Sequence changes in a nanobody directed at the KH domain of ribosomal protein uS3

The site posed a mixed chemical problem. Aliphatic side chains lay beside a glutamate, a lysine and the exposed backbone of a β-strand, so a binder had to cover nonpolar surface while providing partners for the polar groups it buried. The target was the KH type-2 domain of small ribosomal subunit protein uS3 from Sulfurihydrogenibium sp. All structures and binding outcomes were predicted computationally, and none was measured.

Target sequence: IRKFIEERYKQAGISSVLIERLGDRMRVKIMAARPGIVIGAKGAEVEKLNEIIKKLTSTKEVIVNVDEVK

Starting nanobody sequence: QVQLVESGGGLVQAGGSLRLSCAVSGRSISNYAVGWFRQAPGKEREFVAGISDNGDRTYVADSAKGRFTISRDNAKNSVYLQMDSLKPEDTALYYCAAFYQYSDRIDFSPDRMAYWGQGTQVTVSS

In silico complex, binder last:
Amino acid sequence: IRKFIEERYKQAGISSVLIERLGDRMRVKIMAARPGIVIGAKGAEVEKLNEIIKKLTSTKEVIVNVDEVK
Amino acid sequence: QVQLVESGGGLVQAGGSLRLSCAVSGRSISNYAVGWFRQAPGKEREFVAGISDNGDRTYVADSAKGRFTISRDNAKNSVYLQMDSLKPEDTALYYCAAFYQYSDRIDFSPDRMAYWGQGTQVTVSS
Repeated sequence: IRKFIEERYKQAGISSVLIERLGDRMRVKIMAARPGIVIGAKGAEVEKLNEIIKKLTSTKEVIVNVDEVK
Repeated sequence: QVQLVESGGGLVQAGGSLRLSCAVSGRSISNYAVGWFRQAPGKEREFVAGISDNGDRTYVADSAKGRFTISRDNAKNSVYLQMDSLKPEDTALYYCAAFYQYSDRIDFSPDRMAYWGQGTQVTVSS
């Protein structure tokens, strides 16, 4: 997952990808220099990323957070 | 694929109450922040109330504070707006809208909303 996100969003300047499993759900926290590239217009890209991660991990519930590295 | 359908609008006397529902189909709303907006003829669409993806935070515009309450039921894939003490100036077409909540800081600007319903009319007579 981490490598996938780093390759897909090279231009966003990914600083870290933190993955937490909380029971049946997974939280993916992404820190990026240019978070807008990961988020996309009206959140379209991060929404797509959520669905991709669900499929790749067979996880019912995935939460994706994206924040800026200051 | 994602569709939002508002219901519960209608004609009511001033001082009355209505409960609006926003039913979402095509996808679970559990990762989405949801907002209610309204637009009267000749006016700009304005924010009324919003709720975070898990419901732990709610937001109500100053014009509606103390009168309107937003809630959600993720099991029914629905969001509700309870409107009490209605005034003629509340007359408007009411829309629900949603976007993927990627942060704890939620911006309910119309420009940020990814999905919109078609609206339900609320008319408050004096």

Residues were numbered sequentially along each chain, without an antibody numbering scheme. In the starting model, nanobody residues R27 and Y32 in CDR1 and Y115 in CDR3 converged on target E47, while Y100 and Y102 in CDR3 spanned the target's helical surface and the adjacent strand. Each mutant was built from and compared with the best sequence so far, termed the working design.

Mutant 1. N31G in CDR1 was combined with Q101E and M113F in CDR3. The original residues made only glancing contacts: N31 with target N50, K54, V62 and I63, Q101 with target V64 and N65, and M113 with target K42. When these changes were introduced, predicted binding declined sharply. G31 had no persistent contact, whereas E101 and F113 kept the light contacts of their predecessors. Glycine may have loosened CDR1, or the added charge may have been unfavorable beside the strand, but the effects were not separated.

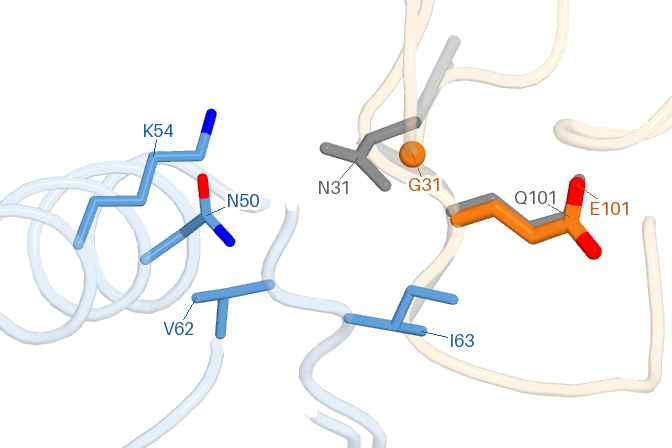
N31G and Q101E are shown with target N50, K54, V62 and I63, with old side chains in gray, new ones in orange and target residues in blue. In every panel, a dashed line is a polar contact in that particular model; the description keeps to bonds found in a majority of the models.

Mutant 2. F99V replaced a CDR3 phenylalanine that had no persistent contact with the target. For this mutant, the predicted interface was stronger, and it became the working design. V99 grazed target K42, while nanobody R27 ceased to lie against target E47 but kept its salt bridge. These small differences did not explain the gain, although a smaller, β-branched residue may have helped to position neighboring Y100.

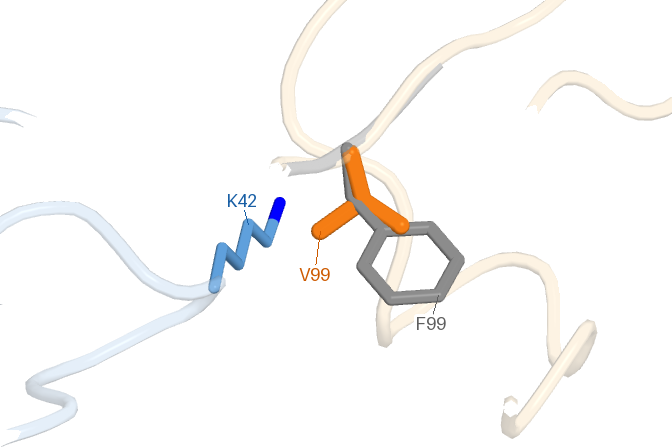
F99V is shown with target K42.

Mutant 3. Y102F and M113E were made together in CDR3. Y102 had rested against target I39 and V46 and hydrogen-bonded through its backbone to target N65 and V66, while M113 had brushed target K42. The pair pushed predicted binding steeply downward. The nanobody could not be placed reliably, so no new contacts could be assigned. Either the lost hydroxyl or the acid replacing a nonpolar side chain could have been responsible.

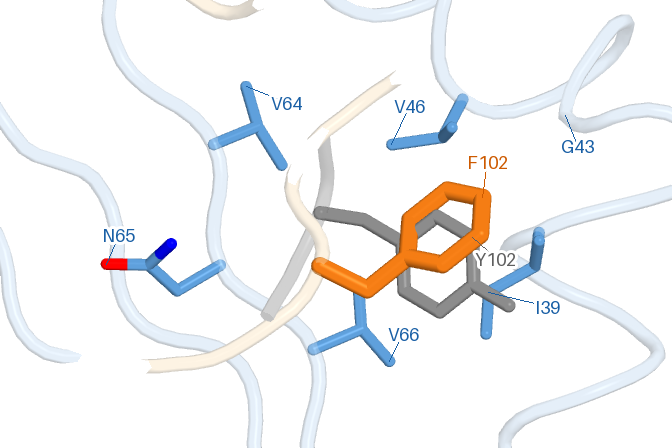
Y102F is shown with target I39, G43, V46, V64, N65 and V66.

Mutant 4. R27K and Y32Q in CDR1 were combined with R112K in CDR3. R27 had formed a salt bridge with target E47, Y32 had lain against and hydrogen-bonded to that glutamate, and R112 had grazed target K42. When the three changes entered the working design, predicted binding improved, and all were retained. K27 preserved the salt bridge, Q32 kept the hydrogen bond without the ring's packing, and K112 remained peripheral. Polar pairing with the glutamate thus appeared to matter more than a ring at position 32, though no single change could be credited.

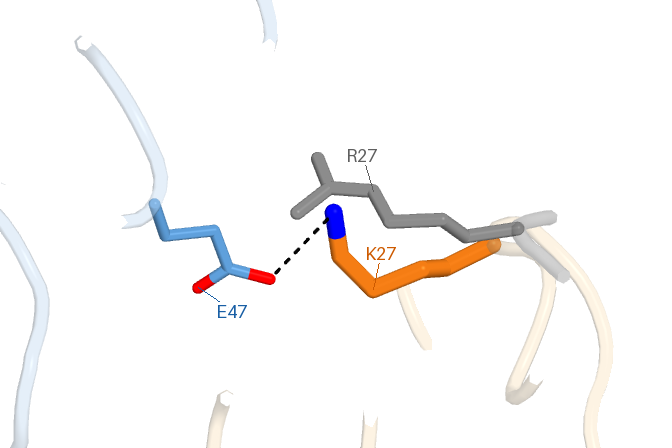
R27K is shown with target E47.

Mutant 5. A114M lengthened a CDR3 side chain that had only just reached target K42. For this mutant, modelled binding was about the same, and the change was not kept. M114 lay against the lysine, as a flexible nonpolar chain can, but the added contact apparently offered little net benefit.

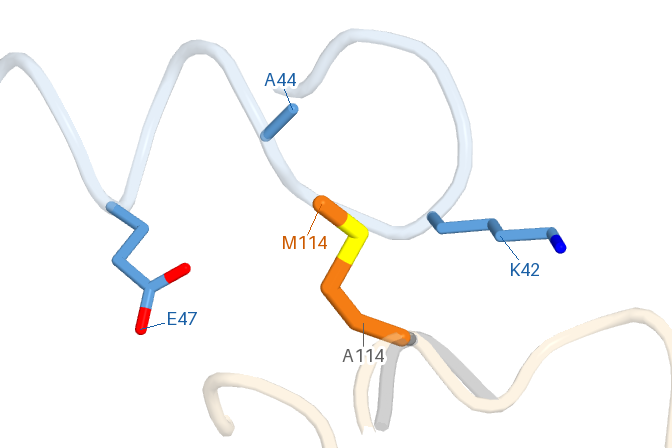
A114M is shown with target K42, A44 and E47.

Mutant 6. N31T altered the CDR1 asparagine that lightly contacted target N50, K54, V62 and I63. The change moved predicted binding downward. T31 retained faint contacts with target N50 and V62 only. The shorter, branched side chain probably reached toward the strand less well than the asparagine amide.

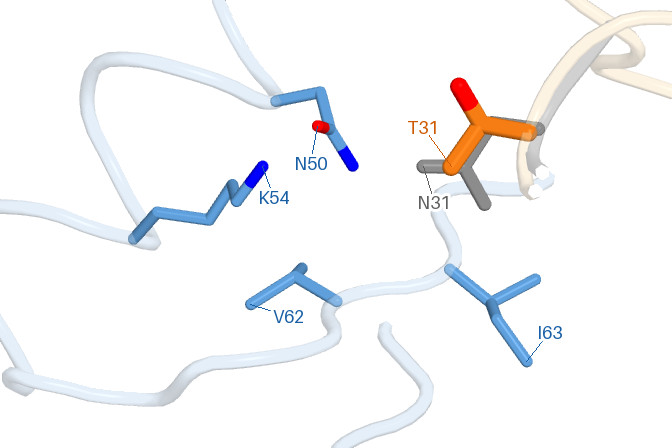
N31T is shown with target N50, K54, V62 and I63.

Mutant 7. Y102P replaced the CDR3 tyrosine that covered target I39 and V46 and made backbone hydrogen bonds to target N65 and V66. When proline was introduced, predicted binding fell markedly. P102 still contacted both aliphatic residues and bonded to the V66 backbone, and nanobody V99 settled against target K42, but the bond to N65 was lost. Proline lacks an amide hydrogen and restricts the backbone, which probably suited it poorly to pairing along a strand.

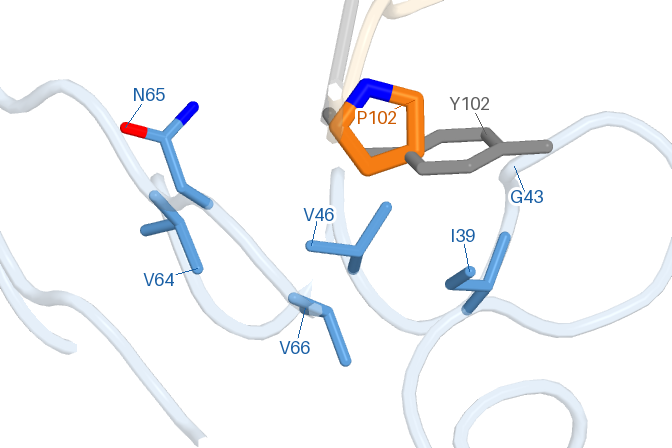
Y102P is shown with target I39, G43, V46, V64, N65 and V66.

Mutant 8. M113Y placed tyrosine at a CDR3 position that had marginal contact with target K42. For this mutant, predicted binding was far weaker. No dependable bound arrangement emerged, and the methionine's slight contact did not account for so large an effect. The bulky, polar-tipped side chain may have disturbed the conformation of CDR3.

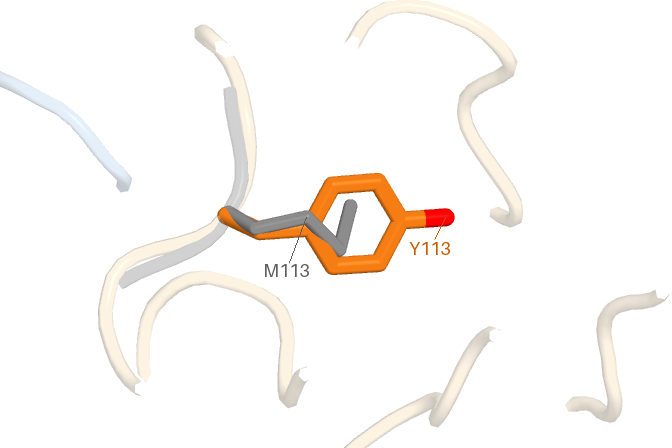
M113Y is shown laid onto the working design's pose, with no target residue close enough to be drawn.

Mutant 9. N31S in CDR1 accompanied S103I and Y115D in CDR3. N31 had brushed target N50, K54, V62 and I63, S103 had grazed target N65 and V66, and Y115 had rested on and hydrogen-bonded to target E47. Together, the changes drove predicted binding far downward. The complex was too uncertain for contacts to be read. Y115D was a plausible cause, since it put a negative charge in place of a hydrogen-bond donor beside the glutamate, but it was not tested alone.

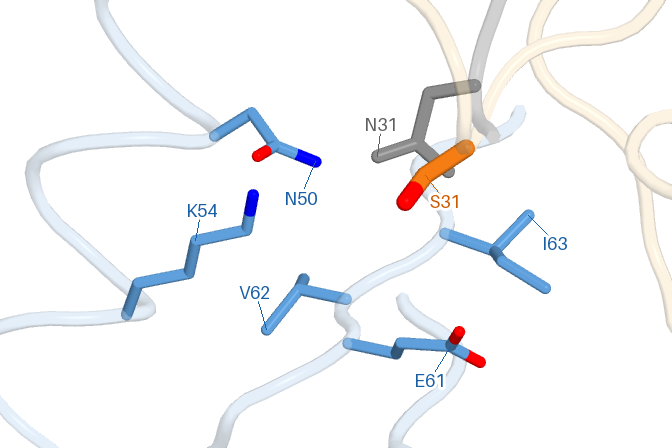
N31S is shown with target N50, K54, E61, V62 and I63.

Mutant 10. Y100S removed a CDR3 ring that lay across target V46, E47 and N50. The tyrosine had also hydrogen-bonded to target N50 and the backbone of target V64. When serine was introduced, predicted binding declined severely, and the nanobody had no well-defined placement. Serine retained a hydroxyl but presumably lacked the surface and reach to connect helix and strand.

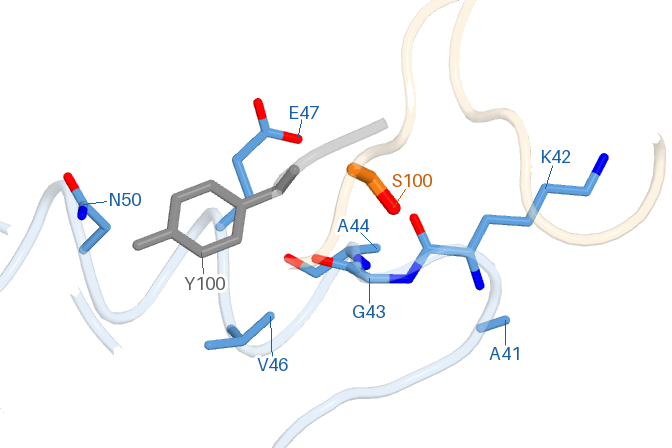
Y100S is shown laid onto the working design's pose, with target residues including V46, E47 and N50.

Mutant 11. M113F and A114M altered adjacent CDR3 residues, each in light contact with target K42. For the double mutant, predicted binding was essentially unchanged, and the pair was not adopted. M114 again lay against the lysine, while F113 only grazed it. Because A114M alone had been neutral, phenylalanine appeared to be tolerated at position 113, suggesting that the hydroxyl, more than the ring, had been the liability in M113Y.

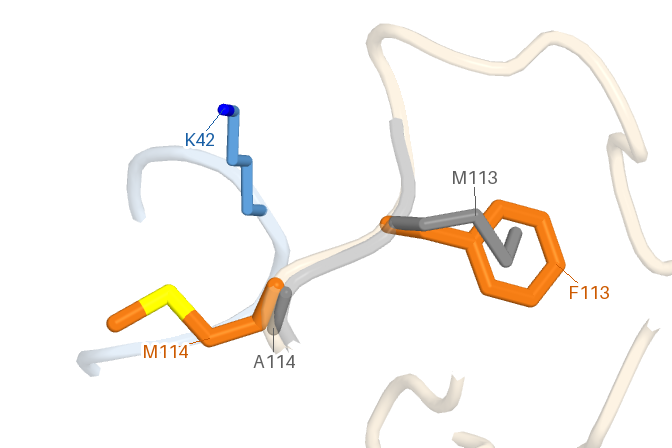
A114M and M113F are shown with target K42.

Mutant 12. K27H replaced the CDR1 lysine that formed a salt bridge with target E47. This change sent predicted binding sharply downward. H27 made a hydrogen bond to the glutamate in place of the salt bridge. Histidine is shorter than lysine or arginine and mostly uncharged at neutral pH, so the position probably needed a positive charge on a long side chain.

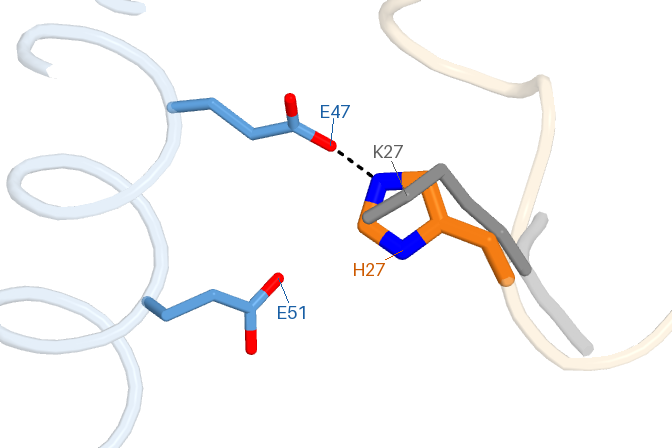
K27H is shown with target E47 and E51.

Mutant 13. D53A in CDR2 was paired with M113F in CDR3. D53 had made no sustained target contact, and M113 had skimmed target K42. When both changes were introduced, predicted binding improved, and this mutant became the working design. A53 likewise lacked a sustained contact and F113 only brushed the lysine, so their contacts left the gain unexplained. The apparent neutrality of M113F in mutant 11 pointed toward removal of the aspartate, but D53A was not examined alone.

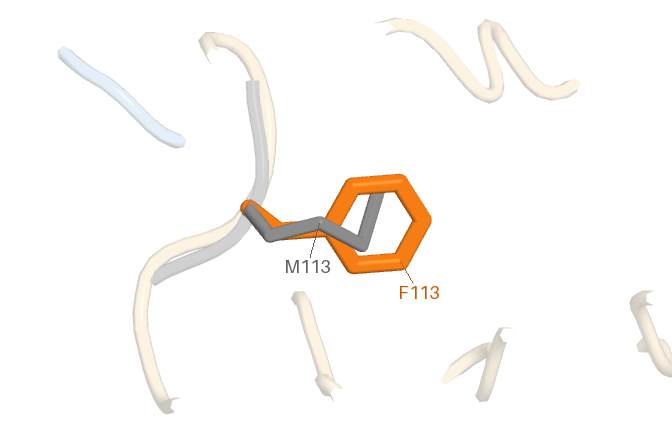
M113F is shown, with no target residue close enough to be drawn.

Mutant 14. N31D and Q32R introduced charges at adjacent CDR1 positions. In the working design, N31 now hydrogen-bonded to the backbone of target V62, and Q32 to target E47. For this mutant, predicted binding was much poorer, and no reliable complex was obtained. Aspartate could not have replaced the asparagine as a donor to a backbone carbonyl, and arginine, despite its complementary charge, may have crowded the glutamate's other partners. Their contributions were not resolved.

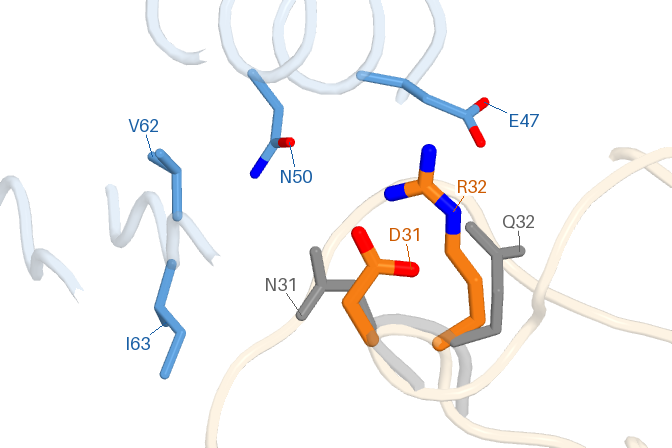
N31D and Q32R are shown laid onto the working design's pose, with target E47, N50, V62 and I63.

Mutant 15. F113E put an acid in place of the CDR3 phenylalanine that grazed target K42. The change lowered predicted binding. E113 touched the lysine only lightly and formed no salt bridge, while nanobody Y102 lost its backbone hydrogen bond to target N65. This loss elsewhere in the loop suggested that position 113 acted indirectly, by supporting the shape of CDR3.

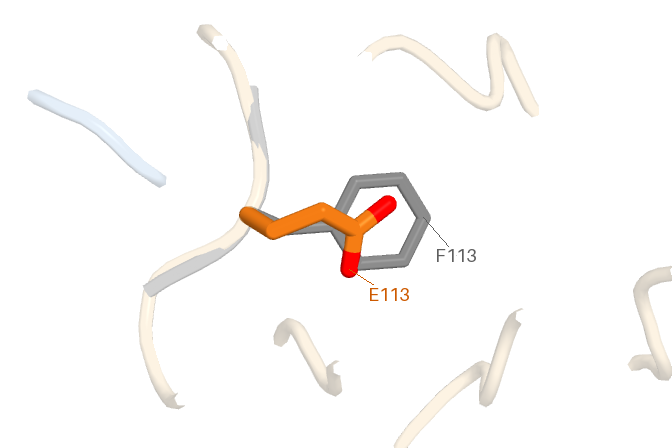
F113E is shown, with no target residue close enough to be drawn.

Mutant 16. Y100D replaced the CDR3 tyrosine that by then rested against target V46, E47, N50 and V64, with hydrogen bonds to N50 and the V64 backbone. When aspartate was introduced, predicted binding dropped steeply, and the binding geometry could not be established. As with serine, loss of the large ring was the likely cause, perhaps compounded here by repulsion from target E47.

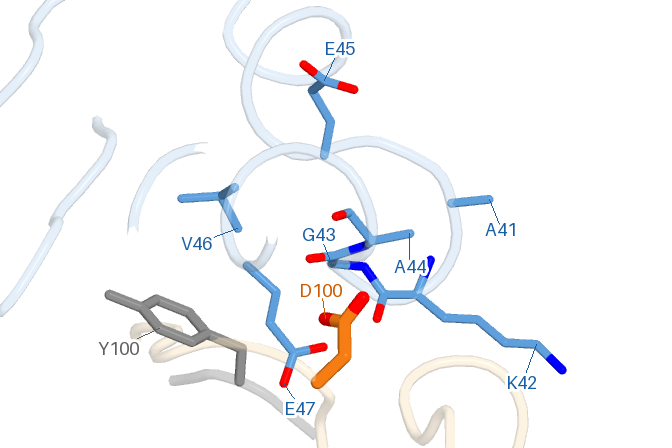
Y100D is shown laid onto the working design's pose, with target residues including K42, E45, V46 and E47.

The best design overall was mutant 13, which carried R27K, Y32Q, D53A, F99V, R112K and M113F. Its interface was modelled with confidence, and its predicted binding was far better than that of the starting nanobody.

Final nanobody sequence: QVQLVESGGGLVQAGGSLRLSCAVSGKSISNQAVGWFRQAPGKEREFVAGISANGDRTYVADSAKGRFTISRDNAKNSVYLQMDSLKPEDTALYYCAAVYQYSDRIDFSPDKFAYWGQGTQVTVSS

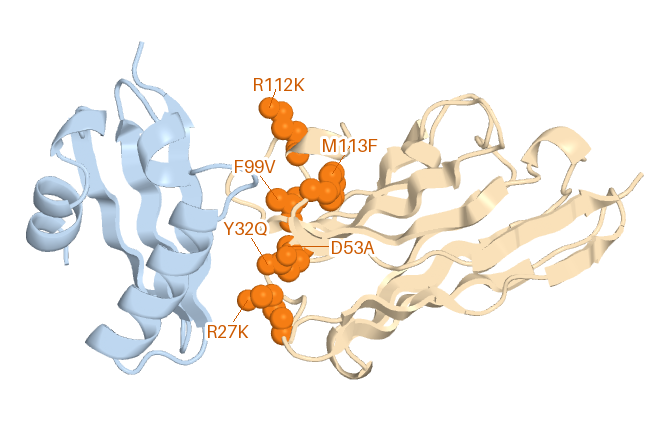
The final complex is shown with the target in pale blue, the nanobody in pale orange and side chains that differ from the start as orange spheres.

Taken together, the predictions favored a binder that bridged the target's helical surface and strand with two CDR3 tyrosines. Position 100 called for a large ring with hydrogen-bonding capacity, covering target V46, E47, N50 and V64. Position 102 called for nonpolar surface against target I39 and V46 and a backbone free to bond with target N65 and V66. Target E47 was best served by a long cationic side chain at nanobody position 27 and neutral donors at 32 and 115, while asparagine at 31 reached the backbone of target V62.

Outside these contacts, the predictions favored valine at nanobody position 99 and methionine or phenylalanine at 113, the latter together with alanine at 53. Added packing against target K42 brought no evident benefit. The predictions disfavored small polar residues at 100, proline at 102, histidine at 27, threonine at 31, and tyrosine or glutamate at 113. Acids at 31, 101 and 115 also appeared unfavorable, although that evidence came only from combined changes.